The binder covered a mostly helical surface of a TraR/DksA family transcriptional regulator from Pseudomonadota, including a loop with exposed hydrophobic side chains and several charged residues nearby. The binder was a 112-residue nanobody, numbered here sequentially along the chain.

Target sequence: MSEFEEVKLVLYEMLEELDERLAKITEDVRHTDEPVEKDFSEQATQNENNEVQDYLGNSARTEIAMIKQAISRIDSGEYGVCQVCGEPINIERLKVIPYSNMCVKCASVASH

Starting nanobody: EVQLVESGGGLVQAGGSLRLSCVASGIPIEYLVIAWYRQPPGNERDWVATIRRDGIDYADSVKGRFTVSRDNAKNTLYLQMNSLEPEDTATYYCWDEIMQIWGQGTLVTVSS

Predicted complex (target, then binder):
């Protein structure tokens, strides 16, 4: 039980770091990819750098979502349980990736 | 799109060494949370190691024998496998934990 309280603190630290990182990525993307309704910018022809930053933003947003879900699962008493099969997730792996939502078995099958 | 391609597998005698590569495309590998998994013939995939921005962690079964490293200039993750044993025989995969992308795998066969 105290183990999950410590994990929750780690998750909040990760979330704060990622929020800052996403804000920097979003600021760069926002400069080049504002909503289509705007009339001003024809600079959508910006370099391939925008495609890489889009992937970085998507990866950061996905990681943030996983962290928030993990925090919610700690609060609801469902943390550490695979979302697919319901078996416990290896605690050593959870220390490495505390927002992991699948056990090793399910992670190995997820590619299907 | 992020793609992961493993290579370097082959036949090696027990006690030998082999280095696997996982080449990423579409995003700089330093921003990825990547794991090595392996699937022995007829068995489930087992976690081997994970590299994050702030550290590398190994499964107990491979500690001291396997080393993960990253070459950002080549966008490549390496798995150096030493003191190989027949039980290390498996198809080795790299896995993007966040975007949930598997590589195609590379077969390692360790003969006695």
């Amino acid at each position: 039980m105290s183990e999950f309280e410590e994990v929750k603190l780690v998750l909040y630290e990760m979330l704060e770091e990622l929020d800052e990182r996403l804000a920097k990525i979003t600021e760069d993307v926002r400069h080049t990819d504002e909503p289509v309704e705007k009339d001003f910018s024809e600079q959508a022809t910006q370099n391939e750098n925008n495609e890489v930053q889009d992937y970085l933003g998507n990866s950061a947003r996905t990681e943030i979502a996983m962290i928030k879900q993990a925090i919610s699962r700690i609060d609801s008493g469902e943390y550490g349980v695979c979302q697919v099969c319901g078996e416990p997730i290896n605690i050593e792996r959870l220390k490495v990736i505390p927002y992991s939502n699948m056990c090793v078995k399910c992670a190995s099958v997820a590619s299907h | 799109e992020v793609q992961l391609v493993e290579s370097g597998g082959g036949l090696v005698q027990a006690g030998g060494s082999l280095r696997l590569s996982c080449v990423a495309s579409g995003i700089p590998i330093e921003y990825l949370v990547i794991a090595w998994y392996r699937q022995p013939p007829g068995n489930e995939r087992d976690w081997v190691a994970t590299i994050r921005r702030d550290g590398i962690d190994y499964a107990d079964s491979v500690k001291g024998r396997f080393t993960v490293s990253r070459d950002n200039a080549k966008n490549t993750l390496y798995l150096q496998m030493n003191s190989l044993e027949p039980e290390d025989t498996a198809t080795y995969y790299c896995w993007d934990e966040i975007m949930q992308i598997w590589g195609q795998g590379t077969l390692v066969t360790v003969s006695s």

Every structure and binding effect below was computed, and however believable, none was measured. Each round mutated the nanobody's incumbent, meaning the best design so far, and was compared with it.

## Round 1: Y31F

Y31 in CDR1 rested against target L56. Removing its hydroxyl with Y31F left predicted affinity about the same, and the starting design stayed. F31 met the same leucine, so that hydrophobic contact apparently did not need the hydroxyl.

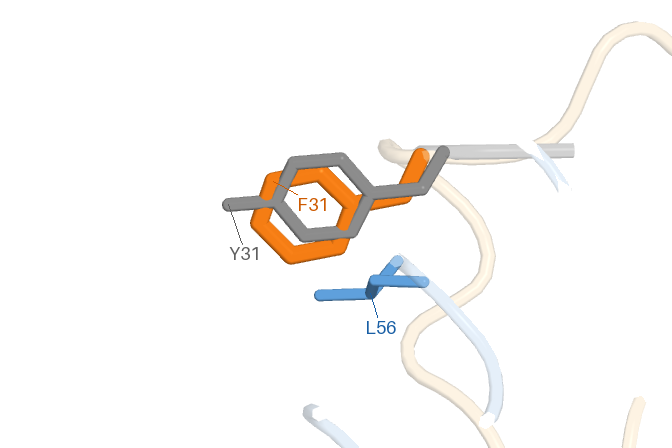
Y31F beside target L56, with the old side chain gray, the new one orange and target residues blue. Each close-up shows one of several predicted models, with close polar atoms joined by dashes; the description keeps to bonds found in a majority of the models.

## Round 2: R53K

R53K changed a CDR2 arginine that sat close to the like charge of target R21. The variant was expected to bind about as well and was not kept. K53 only grazed target E17, seemingly exchanging one marginal interaction for another.

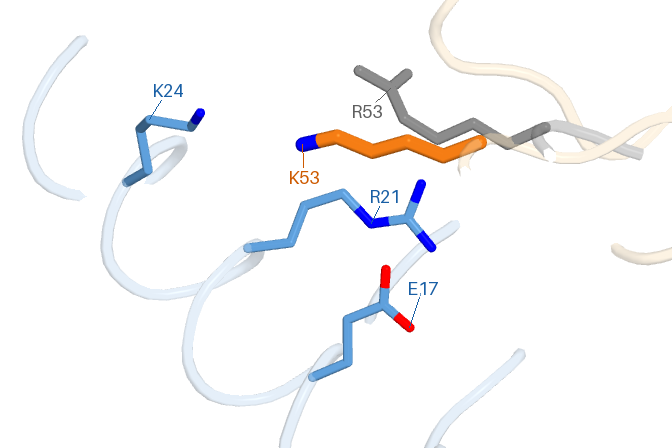
R53K with target E17, R21 and K24.

## Round 3: I56T+D57G

In CDR2, I56 had no consistent target contact, while D57 lay against target V96. With I56T+D57G, predicted affinity was much higher, and this became the incumbent.

T56 and G57 both brushed target V96, and G57 also brushed target E92. Contacts shifted elsewhere, with binder W47 reaching target R93 and binder I27 reaching target V52. Removing a carboxylate from beside a hydrophobic valine and an acidic glutamate may have helped the nanobody settle, though neither mutation was tested alone.

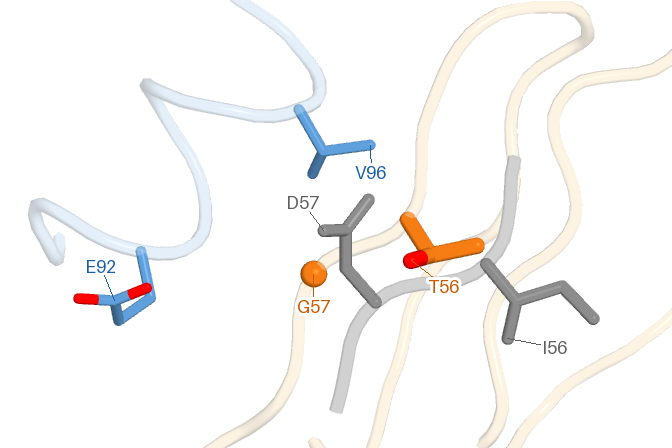
I56T+D57G with target E92 and V96.

## Round 4: R52I+W95M

R52 in CDR2 touched target M14 and hydrogen-bonded to the backbone of target V96, while W95 in CDR3 leaned on target A107. R52I+W95M made no real difference to predicted affinity and was dropped.

I52 packed against target V96, M95 hardly reached target A107, and binder R53 gained a salt bridge to target E63. The new contacts may have offset the lost ones.

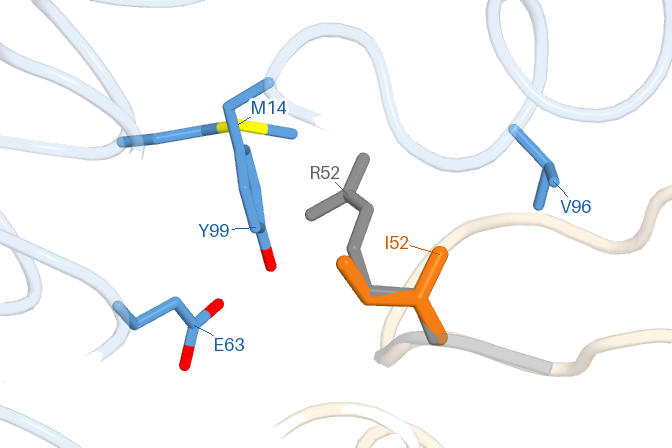
R52I with target M14, E63, V96 and Y99.

## Round 5: Y31L+R52D

In the incumbent, Y31 lay against target R21 and hydrogen-bonded to it through the backbone, and R52 still held target M14 and V96. Y31L+R52D was expected to be a weaker binder, so it was discarded.

L31 contacted target L56 instead, and D52 touched target V96 without the hydrogen bond. A carboxylate probably suited that hydrophobic spot less well than isoleucine had, but losing the ring at 31 could also have mattered.

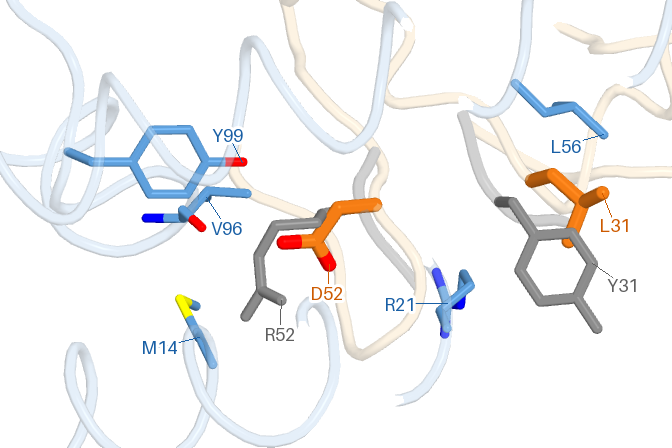
Y31L+R52D with target M14, R21, L56, V96 and Y99.

## Round 6: D54T+Y58R

D54T+Y58R altered a CDR2 aspartate near the like charge of target E17 and a tyrosine that skimmed target E92. Predicted affinity held level, and the incumbent remained.

T54 made no lasting contact, and R58 formed no salt bridge with target E92. Both side chains were perhaps too peripheral for the seemingly favorable charge changes to count.

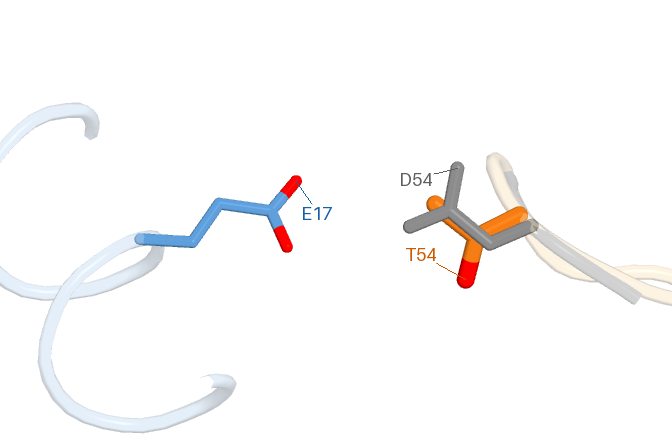
D54T near target E17.

## Round 7: Y31F

Y31F was tried again, now with the tyrosine against target R21. No appreciable change in affinity was predicted, and Y31 stayed. F31 touched target R21 and L56 but lacked the backbone hydrogen bond, suggesting that either ring could serve here.

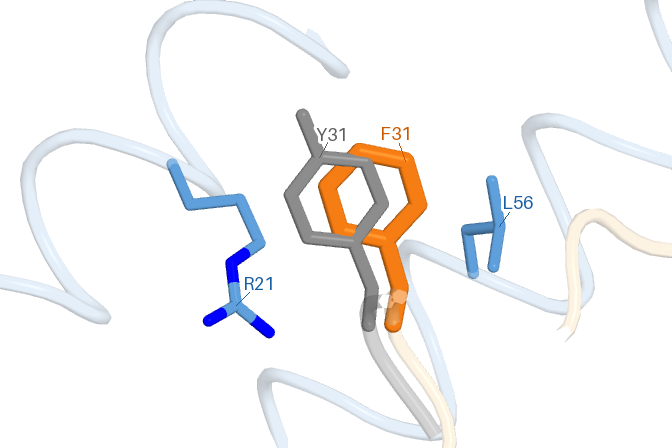
Y31F with target R21 and L56.

## Round 8: G55L+Q100R

G55 in CDR2 had only a glancing contact with target V96, as did Q100 in CDR3 with target M102, A110 and H112. G55L+Q100R was expected to be a stronger binder and took over as incumbent.

L55 packed against target V96. R100 hydrogen-bonded to the backbone of target A107 and lay along target A110 and H112, while binder Y58 gained a backbone hydrogen bond to target E92. Covering the valine and engaging a helix end were both plausible benefits, and this round could not separate them.

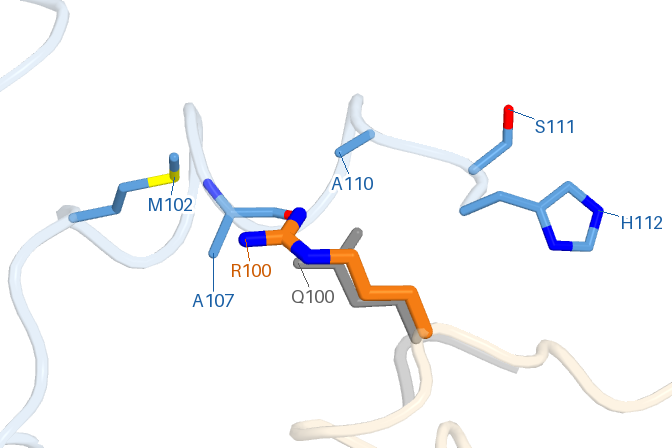
Q100R with target M102, A107, A110, S111 and H112.

## Round 9: Y31Q+M99N

Y31 sat on target R21, and M99 in CDR3 stretched across target Y55, N58 and S59. Predicted affinity was lower for Y31Q+M99N, which was set aside.

Q31 shifted to target L56. N99 hydrogen-bonded to target Y55 and S59 but no longer reached target N58. Polar groups pay to shed water, so the new bonds may not have made up for methionine's packing, although the lost ring at 31 was again a possible cause.

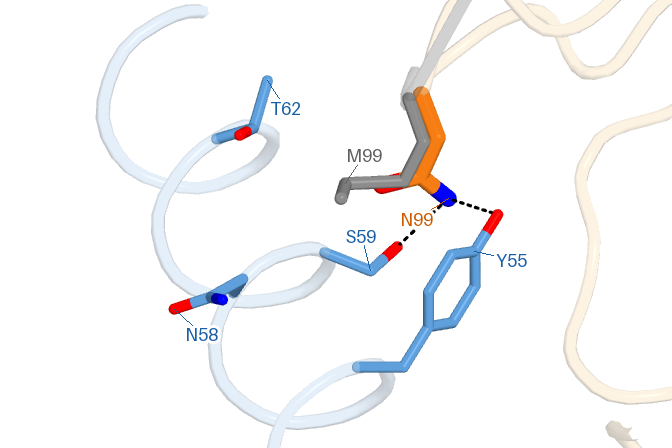
M99N with target Y55, N58, S59 and T62.

## Round 10: I98M

I98 in CDR3 nestled among target S59, T62, E63 and Y99. On its own, I98M gave higher predicted affinity and was carried forward.

M98 kept all those neighbors and added target M66. The longer, unbranched side chain likely reached hydrophobic surface that isoleucine could not.

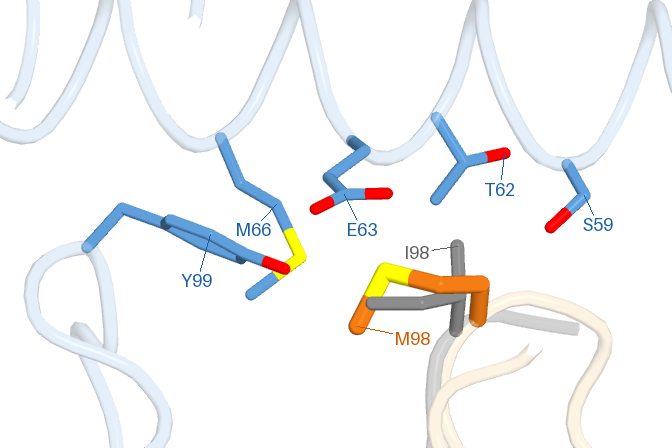
I98M with target S59, T62, E63, M66 and Y99.

## Round 11: V33Y+Y58H

V33 in CDR1 pressed on target I97, and the backbone of Y58 hydrogen-bonded to target E92. V33Y+Y58H was expected to be a much weaker binder and went no further.

Y33 left target I97 for target E63 and Y99, hydrogen-bonding to the glutamate. H58 lost the bond to target E92, and binder T56 lost its backbone bond to target K95. The bulky tyrosine may have pried CDR2 off the target, though H58 could have contributed.

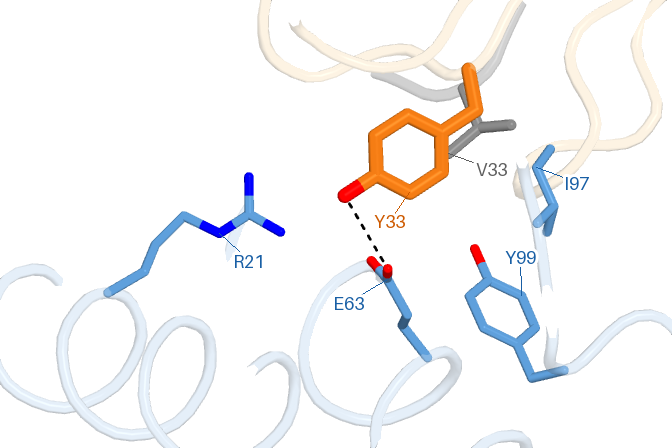
V33Y with target R21, E63, I97 and Y99.

## Round 12: R100Q

R100Q reverted an arginine that hydrogen-bonded to the backbones of target A107 and A110. Predicted affinity was essentially unchanged, and the incumbent kept R100.

Q100 merely brushed target S111. The arginine's bonds therefore seemed dispensable, pointing to G55L as the likelier source of the gain in round 8.

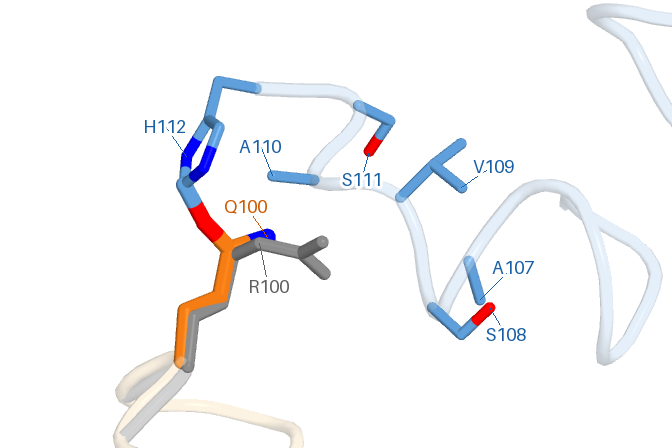
R100Q with target residues A107 through H112.

## Round 13: M98I+R100H

M98 extended to target M66, and R100 engaged the backbones of target A107 and A110. The pair M98I+R100H came out with lower predicted affinity and was not adopted.

I98 fell short of target M66, and H100 touched only target H112. Since position 100 had tolerated glutamine, undoing round 10 was the more probable cause.

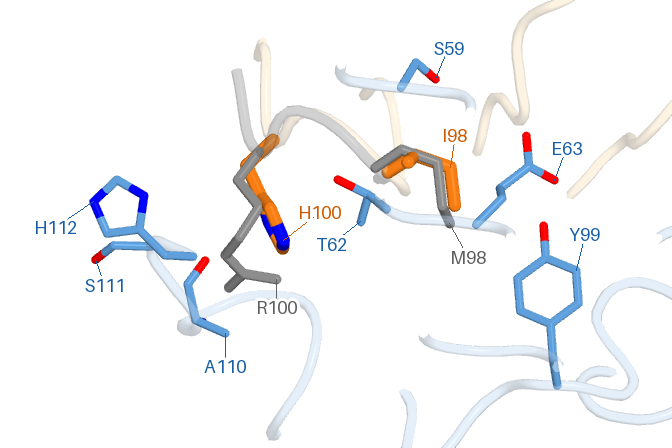
M98I+R100H with target S59, T62, E63, Y99, A110 and H112.

## Round 14: D96S+M99V

In CDR3, D96 hydrogen-bonded to target Y55, and M99 covered that tyrosine along with target N58 and S59. D96S+M99V had far lower predicted affinity, leaving the incumbent in place.

Neither S96 nor V99 kept a stable target contact, and binder I27 lost target V52. The shorter side chains apparently released this stretch of helix, though their separate effects were unknown.

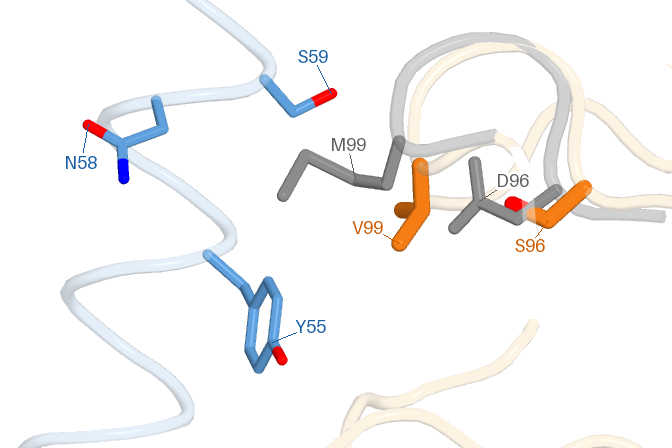
D96S+M99V with target Y55, N58 and S59.

## Round 15: R53G+L55K

R53 now formed a salt bridge with target E17 while still close to target R21, and L55 lay on target V96. R53G+L55K was expected to be neither stronger nor weaker and was not retained.

G53 had no regular contact, while K55 still packed against target V96. The attraction and repulsion at 53 may have roughly canceled, and lysine's hydrocarbon stem could have stood in for leucine.

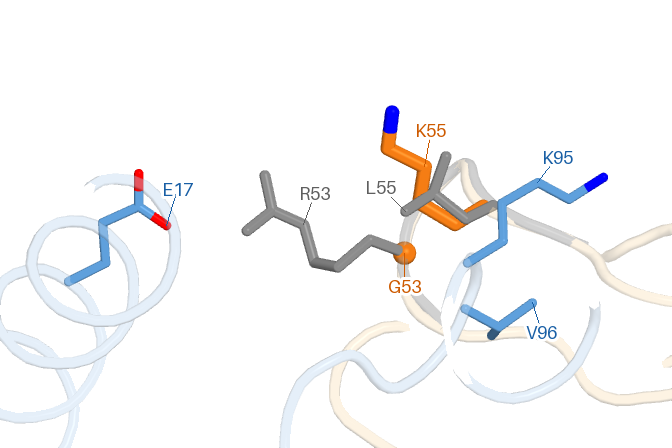
R53G+L55K with target E17, K95 and V96.

## Round 16: L32F+R52E

L32 in CDR1 lightly touched target Y55, L56 and S59. R52 contacted target M14 and Y99 and bonded to the backbone of target V96. For L32F+R52E, predicted affinity was much lower, and the pair was rejected.

F32 packed against target Y55. E52 hydrogen-bonded to target Y99 but sat near the like charge of target E63, and binder M98 lost target T62. Repulsion was a reasonable explanation, and an acid at 52 had also fared poorly in round 5, but crowding by F32 could not be excluded.

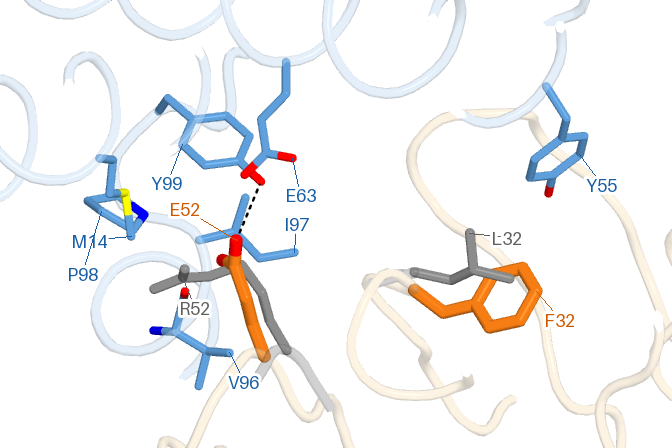
L32F+R52E with target M14, Y55, E63, V96, I97 and Y99.

## Round 17: V33L

V33L enlarged the valine resting on target I97. This variant was expected to be a weaker binder, so V33 stayed.

L33 still touched target I97, but binder R52 and M98 both lost target Y99. Together with round 11, this suggested a tight space where extra bulk disturbed neighboring contacts.

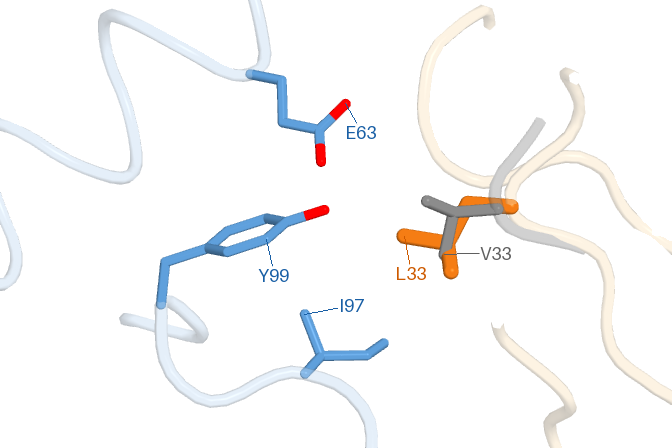
V33L with target E63, I97 and Y99.

## Round 18: Y31W

Y31W put a larger ring in place of the tyrosine on target R21. Predicted affinity scarcely moved, and the incumbent stood. W31 lay against the same arginine, so the extra ring surface seemed to add little.

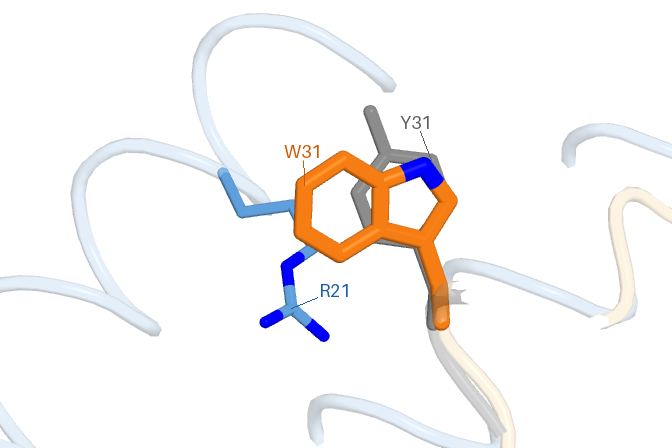
Y31W beside target R21.

## What the predictions favor

The best design overall came from round 10. It carried G55L+I56T+D57G+I98M+Q100R and was expected to be a much stronger binder than the start, with a confidently modelled interface.

Final nanobody: EVQLVESGGGLVQAGGSLRLSCVASGIPIEYLVIAWYRQPPGNERDWVATIRRDLTGYADSVKGRFTVSRDNAKNTLYLQMNSLEPEDTATYYCWDEMMRIWGQGTLVTVSS

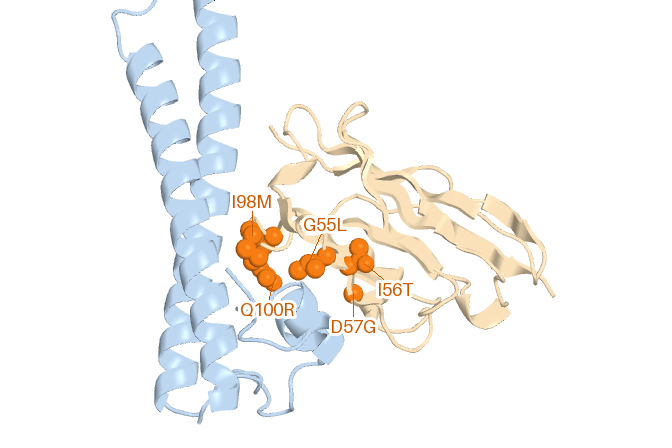
The whole final complex, with the target pale blue, the binder pale orange and side chains that differ from the start as orange spheres.

Along the target helix from Y55 to M66, the predictions favored long, flexible, hydrophobic side chains in CDR3. Methionine at binder 98, reaching target M66, was the only single mutation to raise predicted affinity. Binder M99 and D96 together held target Y55 and look worth keeping, although both were changed only in pairs.

Around target V96 and I97, the predictions favored close nonpolar packing: a small valine at binder 33, a side chain with a hydrocarbon stretch at 55, and threonine with glycine at 56 and 57. Binder 52 accepted arginine or, in a paired change, isoleucine. At binder 31, near target R21, all the aromatics performed alike, while 53, 54 and 100 appeared permissive. Salt bridges from binder E97, E44 and K63 to target R93, K105 and E92, respectively, completed the modelled interface but were never tested.

The predictions argue against extra bulk at binder 33 and, less certainly because the mutations were paired, against an acid at 52, shorter side chains at 96 and 99, and losing the ring at 31. New hydrogen bonds were a poor guide, since several appeared in designs expected to bind more weakly.